# Ranking nanobody variants against a bacterial RES domain-containing protein

The starting design is a 122-residue nanobody modelled against a RES domain-containing protein from bacteria. Binding has not been measured: all structures and outcomes here are computed predictions.

Target sequence: MDAWRLVKKRYASAPLDPVGARRYGGRWNSKGTDALYAADSISLAALEILVHLHNNDILTHFLLCKLALPDSSIMTLAQEDLPHNWRGDPPPASTQAIGDQWLRANLALALRVPSTVIPQQYNLLINPRHSDFPALLGNLDCEGFHFDPRLAGQ

Starting nanobody: EVQLVESGGGLVQPGGSLRLSCAASGFTPNDLMMGWFRQAPGQEREFVAWIEIITGRTYYSDSAKGRFTISRDNAKNTVYLQMNSLKPEDTGVYFCAKMWYIPSTRTFRLSWGQGTQVTVSS

A model of the two together, with the target as the first chain:
């Protein structure tokens, strides 16, 4: 399957750098754990970044990266197993502890996790320490992207 | 279906100790981790400790380090949490959790117990 990652153009030299998630944590990883996040569609990738963008940033340049994930390299988290607070803001320690242990177990390249923005759809938690990650980097396909200016309230 | 049953909760004074047990029954393929989470009234469920089923490697939250010890008895399929130097902020419901996976469907699963109440009197 194809997964999608949208990054600000200033990160174009290393669009799959895990430093942001490692430094600040994410919903499915604690601070100090390497992780990467992508969405299962371009529209979800766009929504995931839009909920955190300031209006002035919407009109800047982005890079849209396509990640080719073999279906055999993807596991799925059973959403019905999650604690009720999994959508909490800021990300709860419970979902971070779950993600940390999946990353440490290193069973597959990617885990499908539900999106808090669109709970019926999935993001991908990608393990940069998995042996299949270098091949993902070698097949990365990125192009310029910009949001429709009307999204900035103009 | 897997069932996780917690026991050993109760009322204890600050500085006291409790030992929680979690007995697992039912079959799950490819077990990865067992551990403990807790939830205080009006708070979100938080991580306490994990133990890897195969290696016995342990992981602790910052609040648990140095005071709590997780262990496992493989013969009894039971996980323990030894809680020492208990504080009022340790009060809450303690849930046992199990991580396992199904290779044929590539599905990652979590199972939870019903919880056991721990109360540390102020």
């Amino acid at each position: 399957m194809d997964a999608w990652r949208l990054v600000k153009k200033r990160y174009a030299s290393a669009p799959l750098d895990p430093v942001g998630a490692r430094r600040y944590g994410g919903r499915w990883n604690s601070k100090g754990t390497d992780a990467l996040y992508a969405a299962d569609s371009i529209s979800l990738a766009a929504l995931e970044i839009l909920v955190h963008l300031h209006n002035n940033d919407i009109l800047t340049h982005f890079l849209l990266c396509k990640l080719a994930l073999p279906d055999s390299s993807i596991m799925t988290l059973a959403q019905e197993d999650l604690p009720h607070n999994w959508r909490g803001d800021p990300p709860p320690a419970s979902t971070q502890a779950i993600g940390d242990q999946w990353l440490r177990a290193n069973l597959a390249l990617a885990l499908r996790v539900p999106s808090t923005v669109i709970p019926q759809q999935y993001n991908l938690l990608i393990n940069p320490r998995h042996s299949d990650f270098p091949a993902l980097l070698g097949n990365l396909d990125c192009e310029g992207f910009h949001f429709d200016p009307r999204l900035a309230g103009q | 279906e897997v069932q996780l049953v917690e026991s050993g909760g109760g009322l204890v004074q600050p500085g006291g100790s409790l030992r929680l047990s979690c007995a697992a029954s039912g079959f799950t393929p490819n077990d990865l981790m067992m551990g403990w989470f807790r939830q205080a009234p009006g708070q979100e469920r938080e991580f306490v400790a994990w133990i890897e089923i195969i290696t016995g490697r342990t992981y602790y939250s910052d609040s648990a380090k140095g005071r709590f010890t997780i262990s496992r008895d493989n013969a009894k399929n039971t996980v323990y949490l030894q809680m020492n130097s208990l504080k009022p902020e340790d009060t809450g419901v303690y849930f046992c959790a199990k991580m396992w996976y199904i290779p044929s469907t590539r599905t990652f699963r979590l199972s939870w117990g019903q919880g056991t109440q721990v109360t540390v009197s102020s």

The nanobody's CDR3 loop lies along a target strand, with Arg106 and Phe108 making backbone hydrogen bonds. Phe108 also rests among the target's hydrophobic Met75, Leu77, Trp102 and Leu111, while Arg109, Leu110 and framework Trp112 engage target Asp81. Nearby, the nanobody's Met33, Phe47, Trp50, Tyr59 and Met99 cover a helical surface running from target Ala97 to Arg104. Each variant is built on the current lead, initially this design, and compared with it.

## R106Q

The predicted affinity of the R106Q variant comes out about even with that of the current lead. Like arginine, glutamine at this CDR3 position hydrogen-bonds to the backbone of target Asp71 and Ile74, touches Ser72 and Met75, and pairs its main chain with Thr76. The positive charge appears dispensable, but without a gain the mutation is set aside.

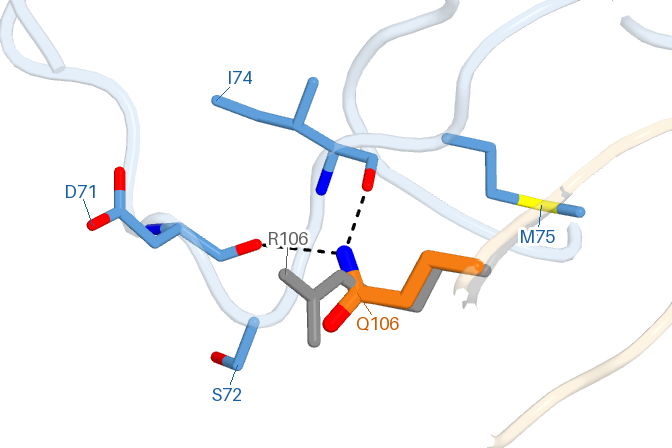
R106Q, with the old side chain in gray, the new one in orange, and target Asp71, Ser72, Ile74 and Met75 in blue. Only one of the repeated predictions is pictured each time, with dashes for its possible hydrogen bonds; some don't hold up in repeat predictions, and the text doesn't count them.

## L110F

Given L110F, the variant is expected to bind about as well as the current lead. In CDR3, Leu110 lies against target Asp81 and Ile98; phenylalanine lies against Ile98 and Gln101 and keeps the backbone hydrogen bond to Asp81. Binder Arg109 gains a salt bridge to target Glu80, while binder Met33, Phe37 and Glu44 lose packing. These changes may cancel, and leucine stays.

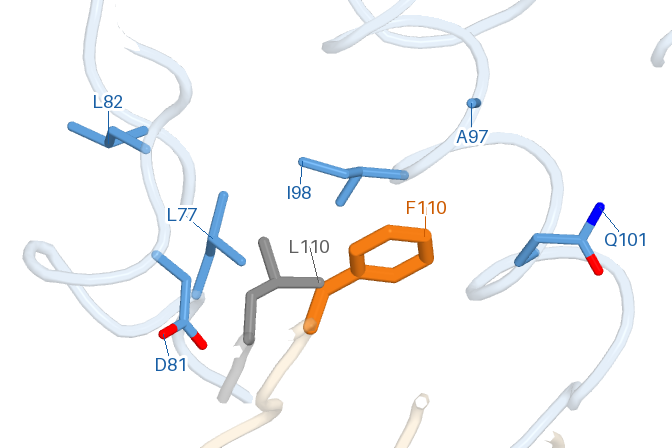
L110F beside target Asp81, Ile98 and Gln101.

## F108R

As a variant of the current lead, F108R is predicted to be a far weaker binder. It cannot be placed reliably on the target, so there are no new contacts to read. The original CDR3 phenylalanine sits among target Met75, Leu77, Trp102 and Leu111, where a charged group would probably shed its water without finding a compensating partner. The mutation is dropped.

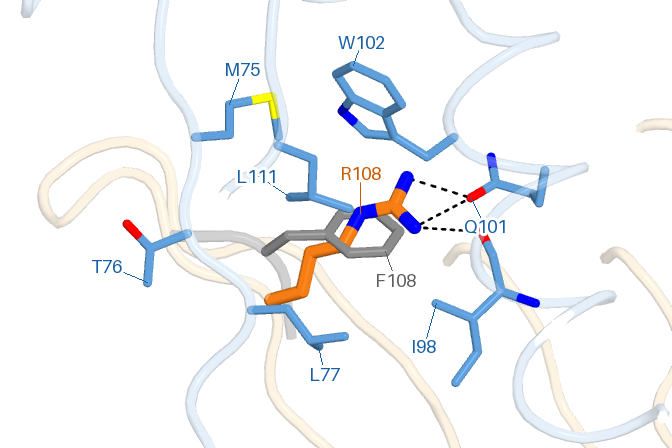
F108R with target Met75, Leu77, Trp102 and Leu111.

## R106S

For R106S, the computed verdict is neutral. Serine is too short to keep arginine's hydrogen bonds to target Asp71 and Ile74, and it loses Ser72 as well. It retains the contact with Met75 and the backbone pairing with Thr76, which suggests that the lost interactions contribute little. The lead is unchanged.

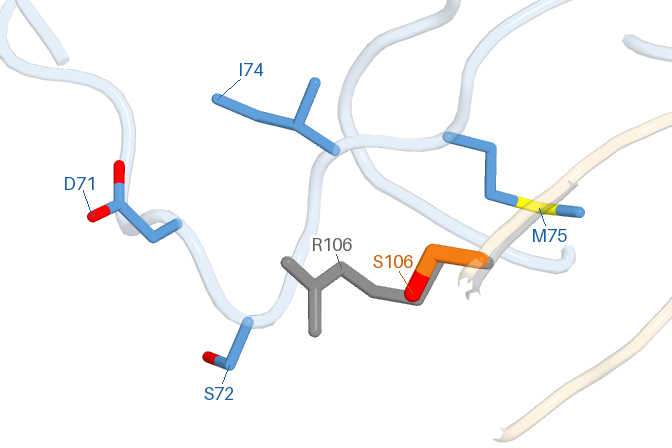
R106S near target Asp71, Ser72, Ile74 and Met75.

## L110Y

Set against the current lead, L110Y comes out behind in predicted affinity and is not kept. Tyrosine meets target Ile98 and Gln101 and keeps the backbone bond to Asp81, just as phenylalanine does. Arg109 again gains a salt bridge to target Glu80, but framework Phe37, Glu44 and now Phe47 lose packing. The added hydroxyl may be awkward to accommodate, although the contacts do not establish this.

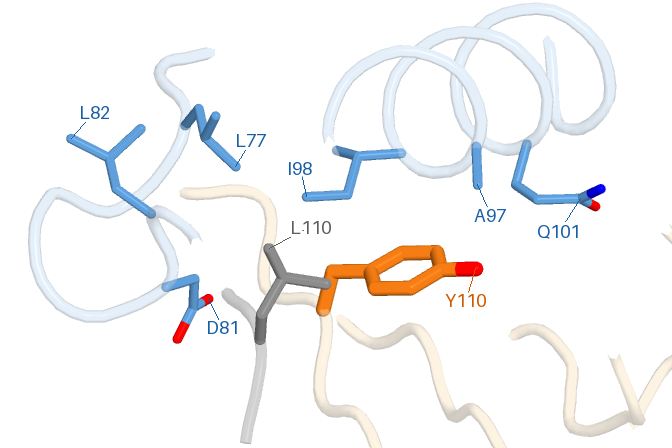
L110Y beside target Asp81, Ala97, Ile98 and Gln101.

## T107G

With T107G, the nanobody is expected to roughly equal the current lead. This CDR3 threonine only grazes target Thr76 and Ala78, and glycine makes similarly faint contact with Met75 and Thr76. A side chain so little engaged apparently costs little to remove. Threonine remains.

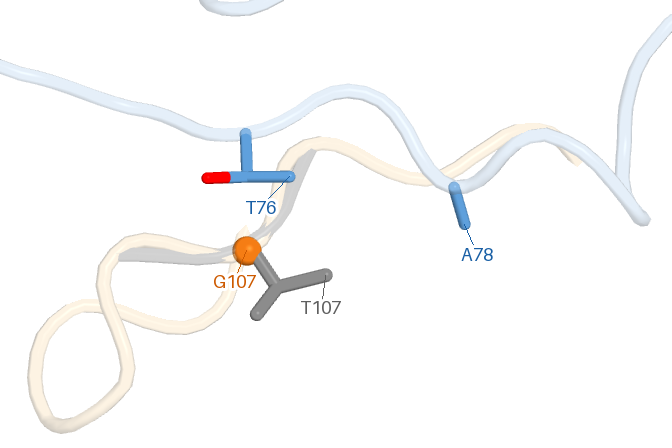
T107G near target Thr76 and Ala78.

## M33L

M33L is modelled as about as effective a binder as the current lead. Leucine takes over this CDR1 methionine's contact with target Gln101, while binder Tyr59 loses its hydrogen bond to target Arg104. Exchanging hydrophobic side chains of similar size seems to change little, and the mutation is not adopted.

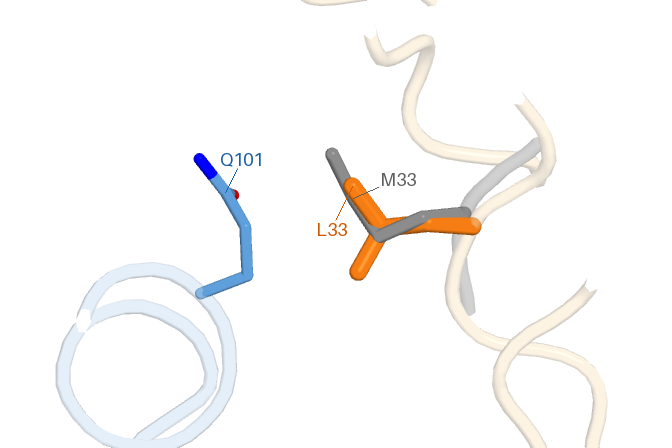
M33L next to target Gln101.

## Y101F

The predicted verdict on Y101F is neutral. With or without its hydroxyl, this CDR3 ring leans on target Met75 and Leu107, so its nonpolar surface probably does the work. Target Arg104 loses both its hydrogen bond with binder Tyr59 and its proximity to the like-charged binder Arg57. Tyr101 stays.

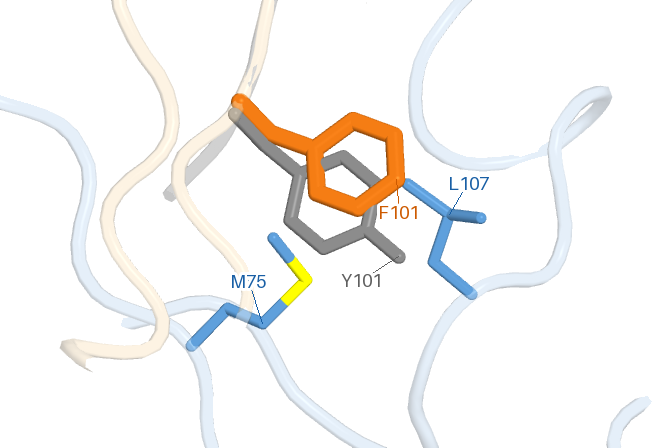
Y101F with target Met75 and Leu107.

## M33A

The predicted affinity of the M33A variant comes out far ahead of the current lead's. Alanine still touches target Gln101, and the differences appear in neighbouring CDR2. There, Trp50 gains a hydrogen bond to the backbone of target Ala97, Glu52 gains one to target Gln101, and Arg57 no longer sits close to the positive charge of target Arg104.

A plausible reading is that methionine and leucine both take up room that the surrounding residues need to settle against the helix. M33A is carried forward as the current lead.

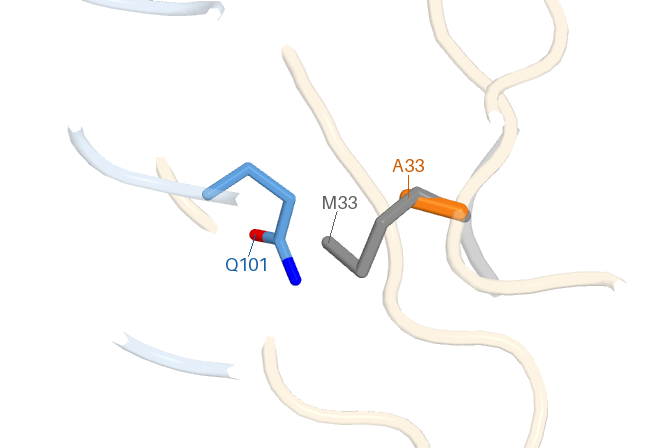
M33A next to target Gln101.

## R106M

Given R106M, the variant is expected to roughly match the current lead, which now carries Ala33. Methionine cannot reproduce arginine's side-chain hydrogen bonds, but it rests on target Ile74 and Met75 and preserves the backbone pairing with Thr76. Even a nonpolar residue seems acceptable here. Arginine is retained.

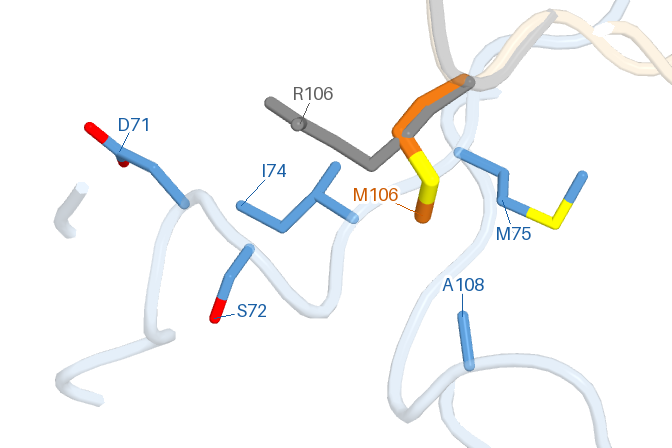
R106M near target Asp71, Ser72, Ile74 and Met75.

## L110W

As a variant of the current lead, L110W is predicted to bind about equally well. Tryptophan keeps leucine's backbone bond to target Asp81 and its contact with Ile98, and reaches Gln101 as the nanobody shifts position. Among other changes, binder Phe37 trades target Ser94 for Ala97, and target Gln101 gains a hydrogen bond with binder Trp50 while losing touch with Ala33. The interface seems to absorb the larger ring without benefit, so leucine stays.

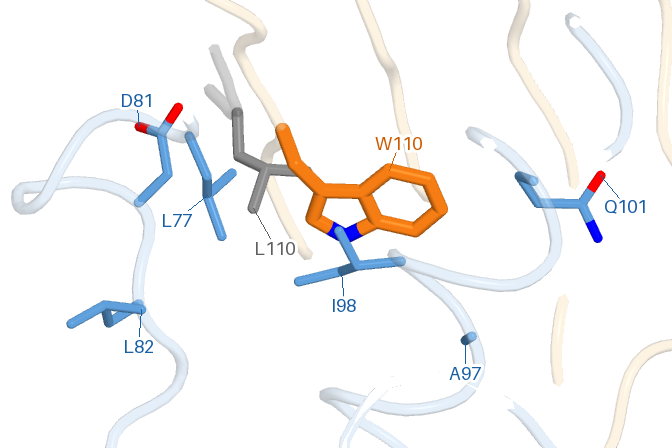
L110W beside target Asp81, Ala97, Ile98 and Gln101.

## E52T

For E52T, the modelled verdict is neutral. In the lead, this CDR2 glutamate hydrogen-bonds to target Gln101 and forms a salt bridge with Arg104; threonine merely brushes Gln101. Binder Tyr59 picks up contact with Gln101 as Ala33 loses it. Polar pairs often gain little over their interactions with water, which may explain why these can go. The lead keeps Glu52.

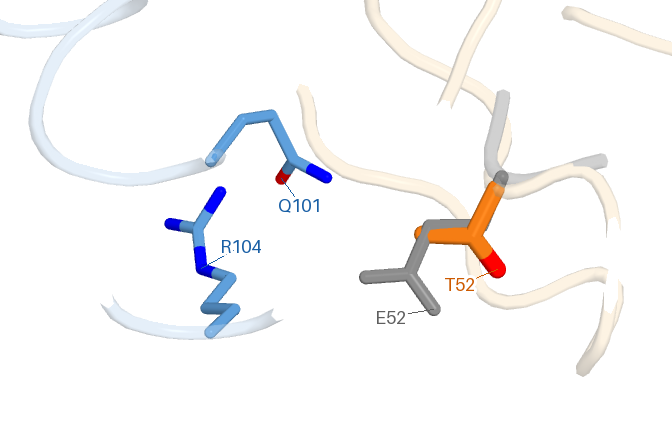
E52T with target Gln101 and Arg104.

## F108W

In predicted affinity, F108W falls behind the current lead. Tryptophan preserves the backbone bonds to target Thr76 and Ala78 and the contacts with Met75, Leu77 and Trp102, but touches Ala105 in place of Leu111. Binder Leu32 loses its own contact with Ala105. The larger ring probably fits this hydrophobic pocket less well, and it is not kept.

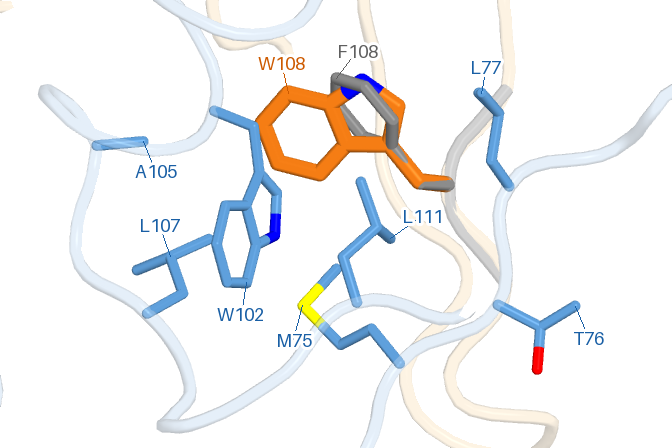
F108W among target Met75, Leu77, Trp102, Ala105 and Leu111.

## L110T

With L110T, the variant is expected to fall short of the current lead in binding. The backbone bond to target Asp81 survives, but leucine's packing against Asp81 and Ile98 is gone, and new contact between binder Trp50 and target Ala97 evidently does not make up for it. Threonine is probably too short and polar to cover Ile98. Leucine remains.

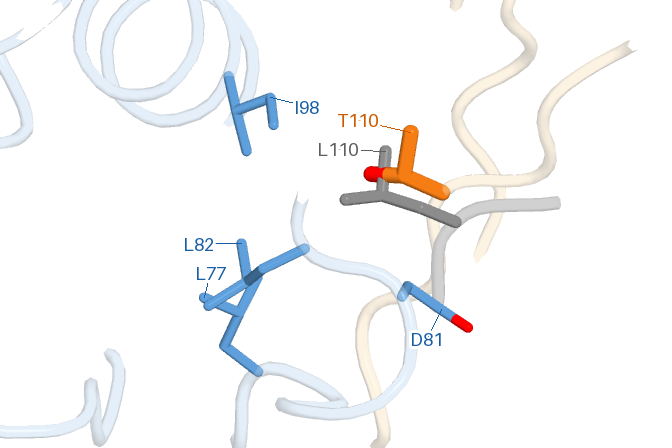
L110T beside target Leu77, Asp81, Leu82 and Ile98.

## R106K

R106K is predicted to be about as effective a binder as the current lead. Lysine keeps the charge, the contacts with target Ser72 and Met75, and the main-chain bond to Thr76, while giving up the hydrogen bonds to Asp71 and Ile74. This again suggests that the backbone matters more here than the side chain's tip. The lead stands.

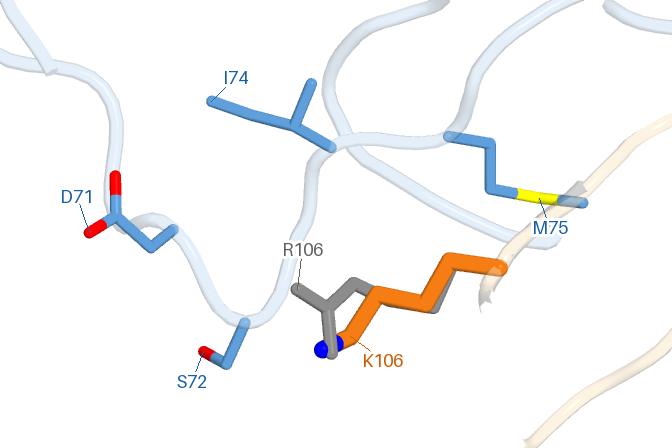
R106K near target Asp71, Ser72, Ile74 and Met75.

## Y59R

The computed verdict on Y59R is neutral. This CDR2 tyrosine rests against target Arg104, whereas arginine forms a salt bridge with target Asp100 and a hydrogen bond to Ser30. However, binder Trp50 and Glu52 lose their hydrogen bonds to the helix, and binder Arg57 again approaches the like-charged Arg104. The gains appear to be offset by these costs, and tyrosine stays.

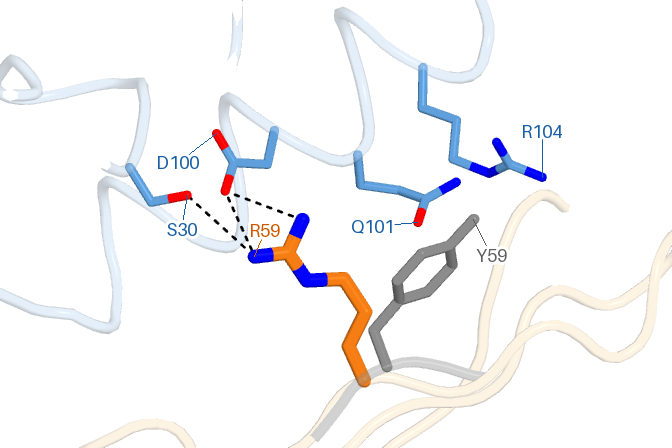
Y59R with target Ser30, Asp100, Gln101 and Arg104.

## L32I

Set against the current lead, L32I comes out ahead in predicted affinity. Leucine at this CDR1 position touches target Ala105 and Leu107, while isoleucine touches only Leu107, so the contacts do not explain the gain. Branching closer to the backbone might suit the shape of the loop. L32I joins M33A in the current lead.

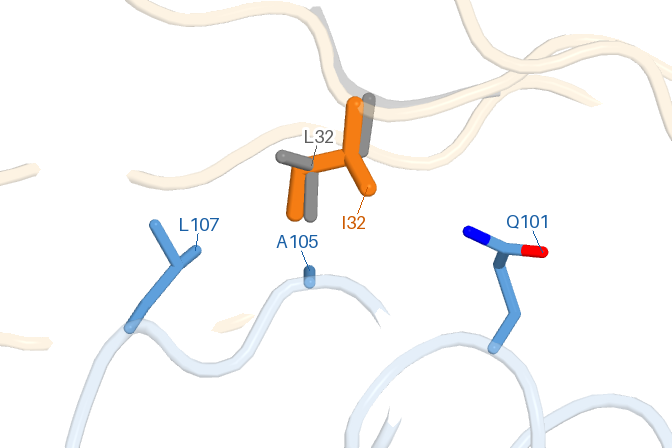
L32I near target Gln101, Ala105 and Leu107.

## F108L

Given F108L, the variant is expected to surpass the current lead in binding the target. Leucine keeps phenylalanine's contacts with target Met75, Leu77, Trp102 and Leu111, along with the backbone bonds to Thr76 and Ala78. Unchanged partners cannot account for the difference, but the result with tryptophan suggests that a smaller hydrophobic side chain fits more comfortably. F108L is kept.

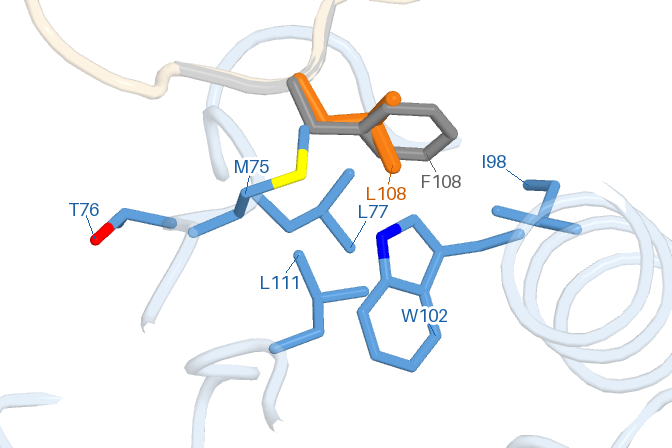
F108L among target Met75, Leu77, Trp102 and Leu111.

## The design with L32I, M33A and F108L

The highest-ranked design of the series combines L32I, M33A and F108L, and is predicted to bind far better than the starting nanobody. Its interface is modelled with confidence.

Final sequence: EVQLVESGGGLVQPGGSLRLSCAASGFTPNDIAMGWFRQAPGQEREFVAWIEIITGRTYYSDSAKGRFTISRDNAKNTVYLQMNSLKPEDTGVYFCAKMWYIPSTRTLRLSWGQGTQVTVSS

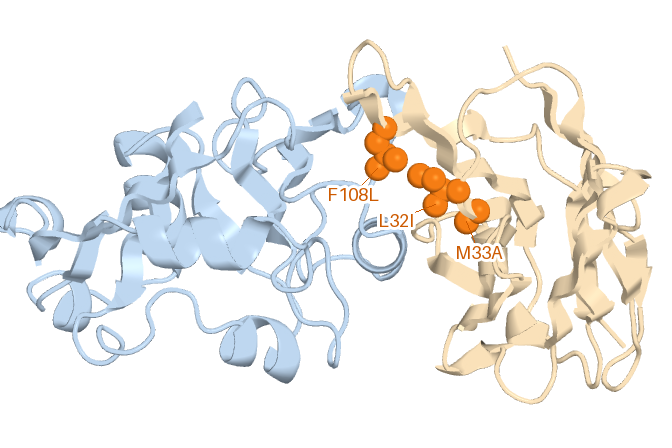
The whole final complex, with the target in pale blue, the nanobody in pale orange, and the side chains changed by L32I, M33A and F108L as orange spheres.

## What this target wants from a binder

The predictions favor a CDR3 that pairs its backbone with target Thr76 and Ala78 and places a moderately sized hydrophobic residue among Met75, Leu77, Trp102 and Leu111. At that position, binder 108, leucine ranks above phenylalanine; tryptophan and especially arginine are disfavored. At binder 110, they favor a hydrophobic side chain long enough to reach target Ile98. Leucine, phenylalanine and tryptophan all serve, while short threonine and hydroxyl-bearing tyrosine fare worse.

Facing target Gln101, the predictions strongly favor alanine over methionine or leucine at binder 33, probably because it leaves room for CDR2 to meet the helix. Next door, at binder 32, they prefer isoleucine to leucine against target Leu107.

Binder position 106 accepts varied chemistry, and the single substitutions at 52, 59, 101 and 107 make little predicted difference. Overall, the predictions favor well-sized nonpolar side chains at 32, 33, 108 and 110 over extra surface salt bridges.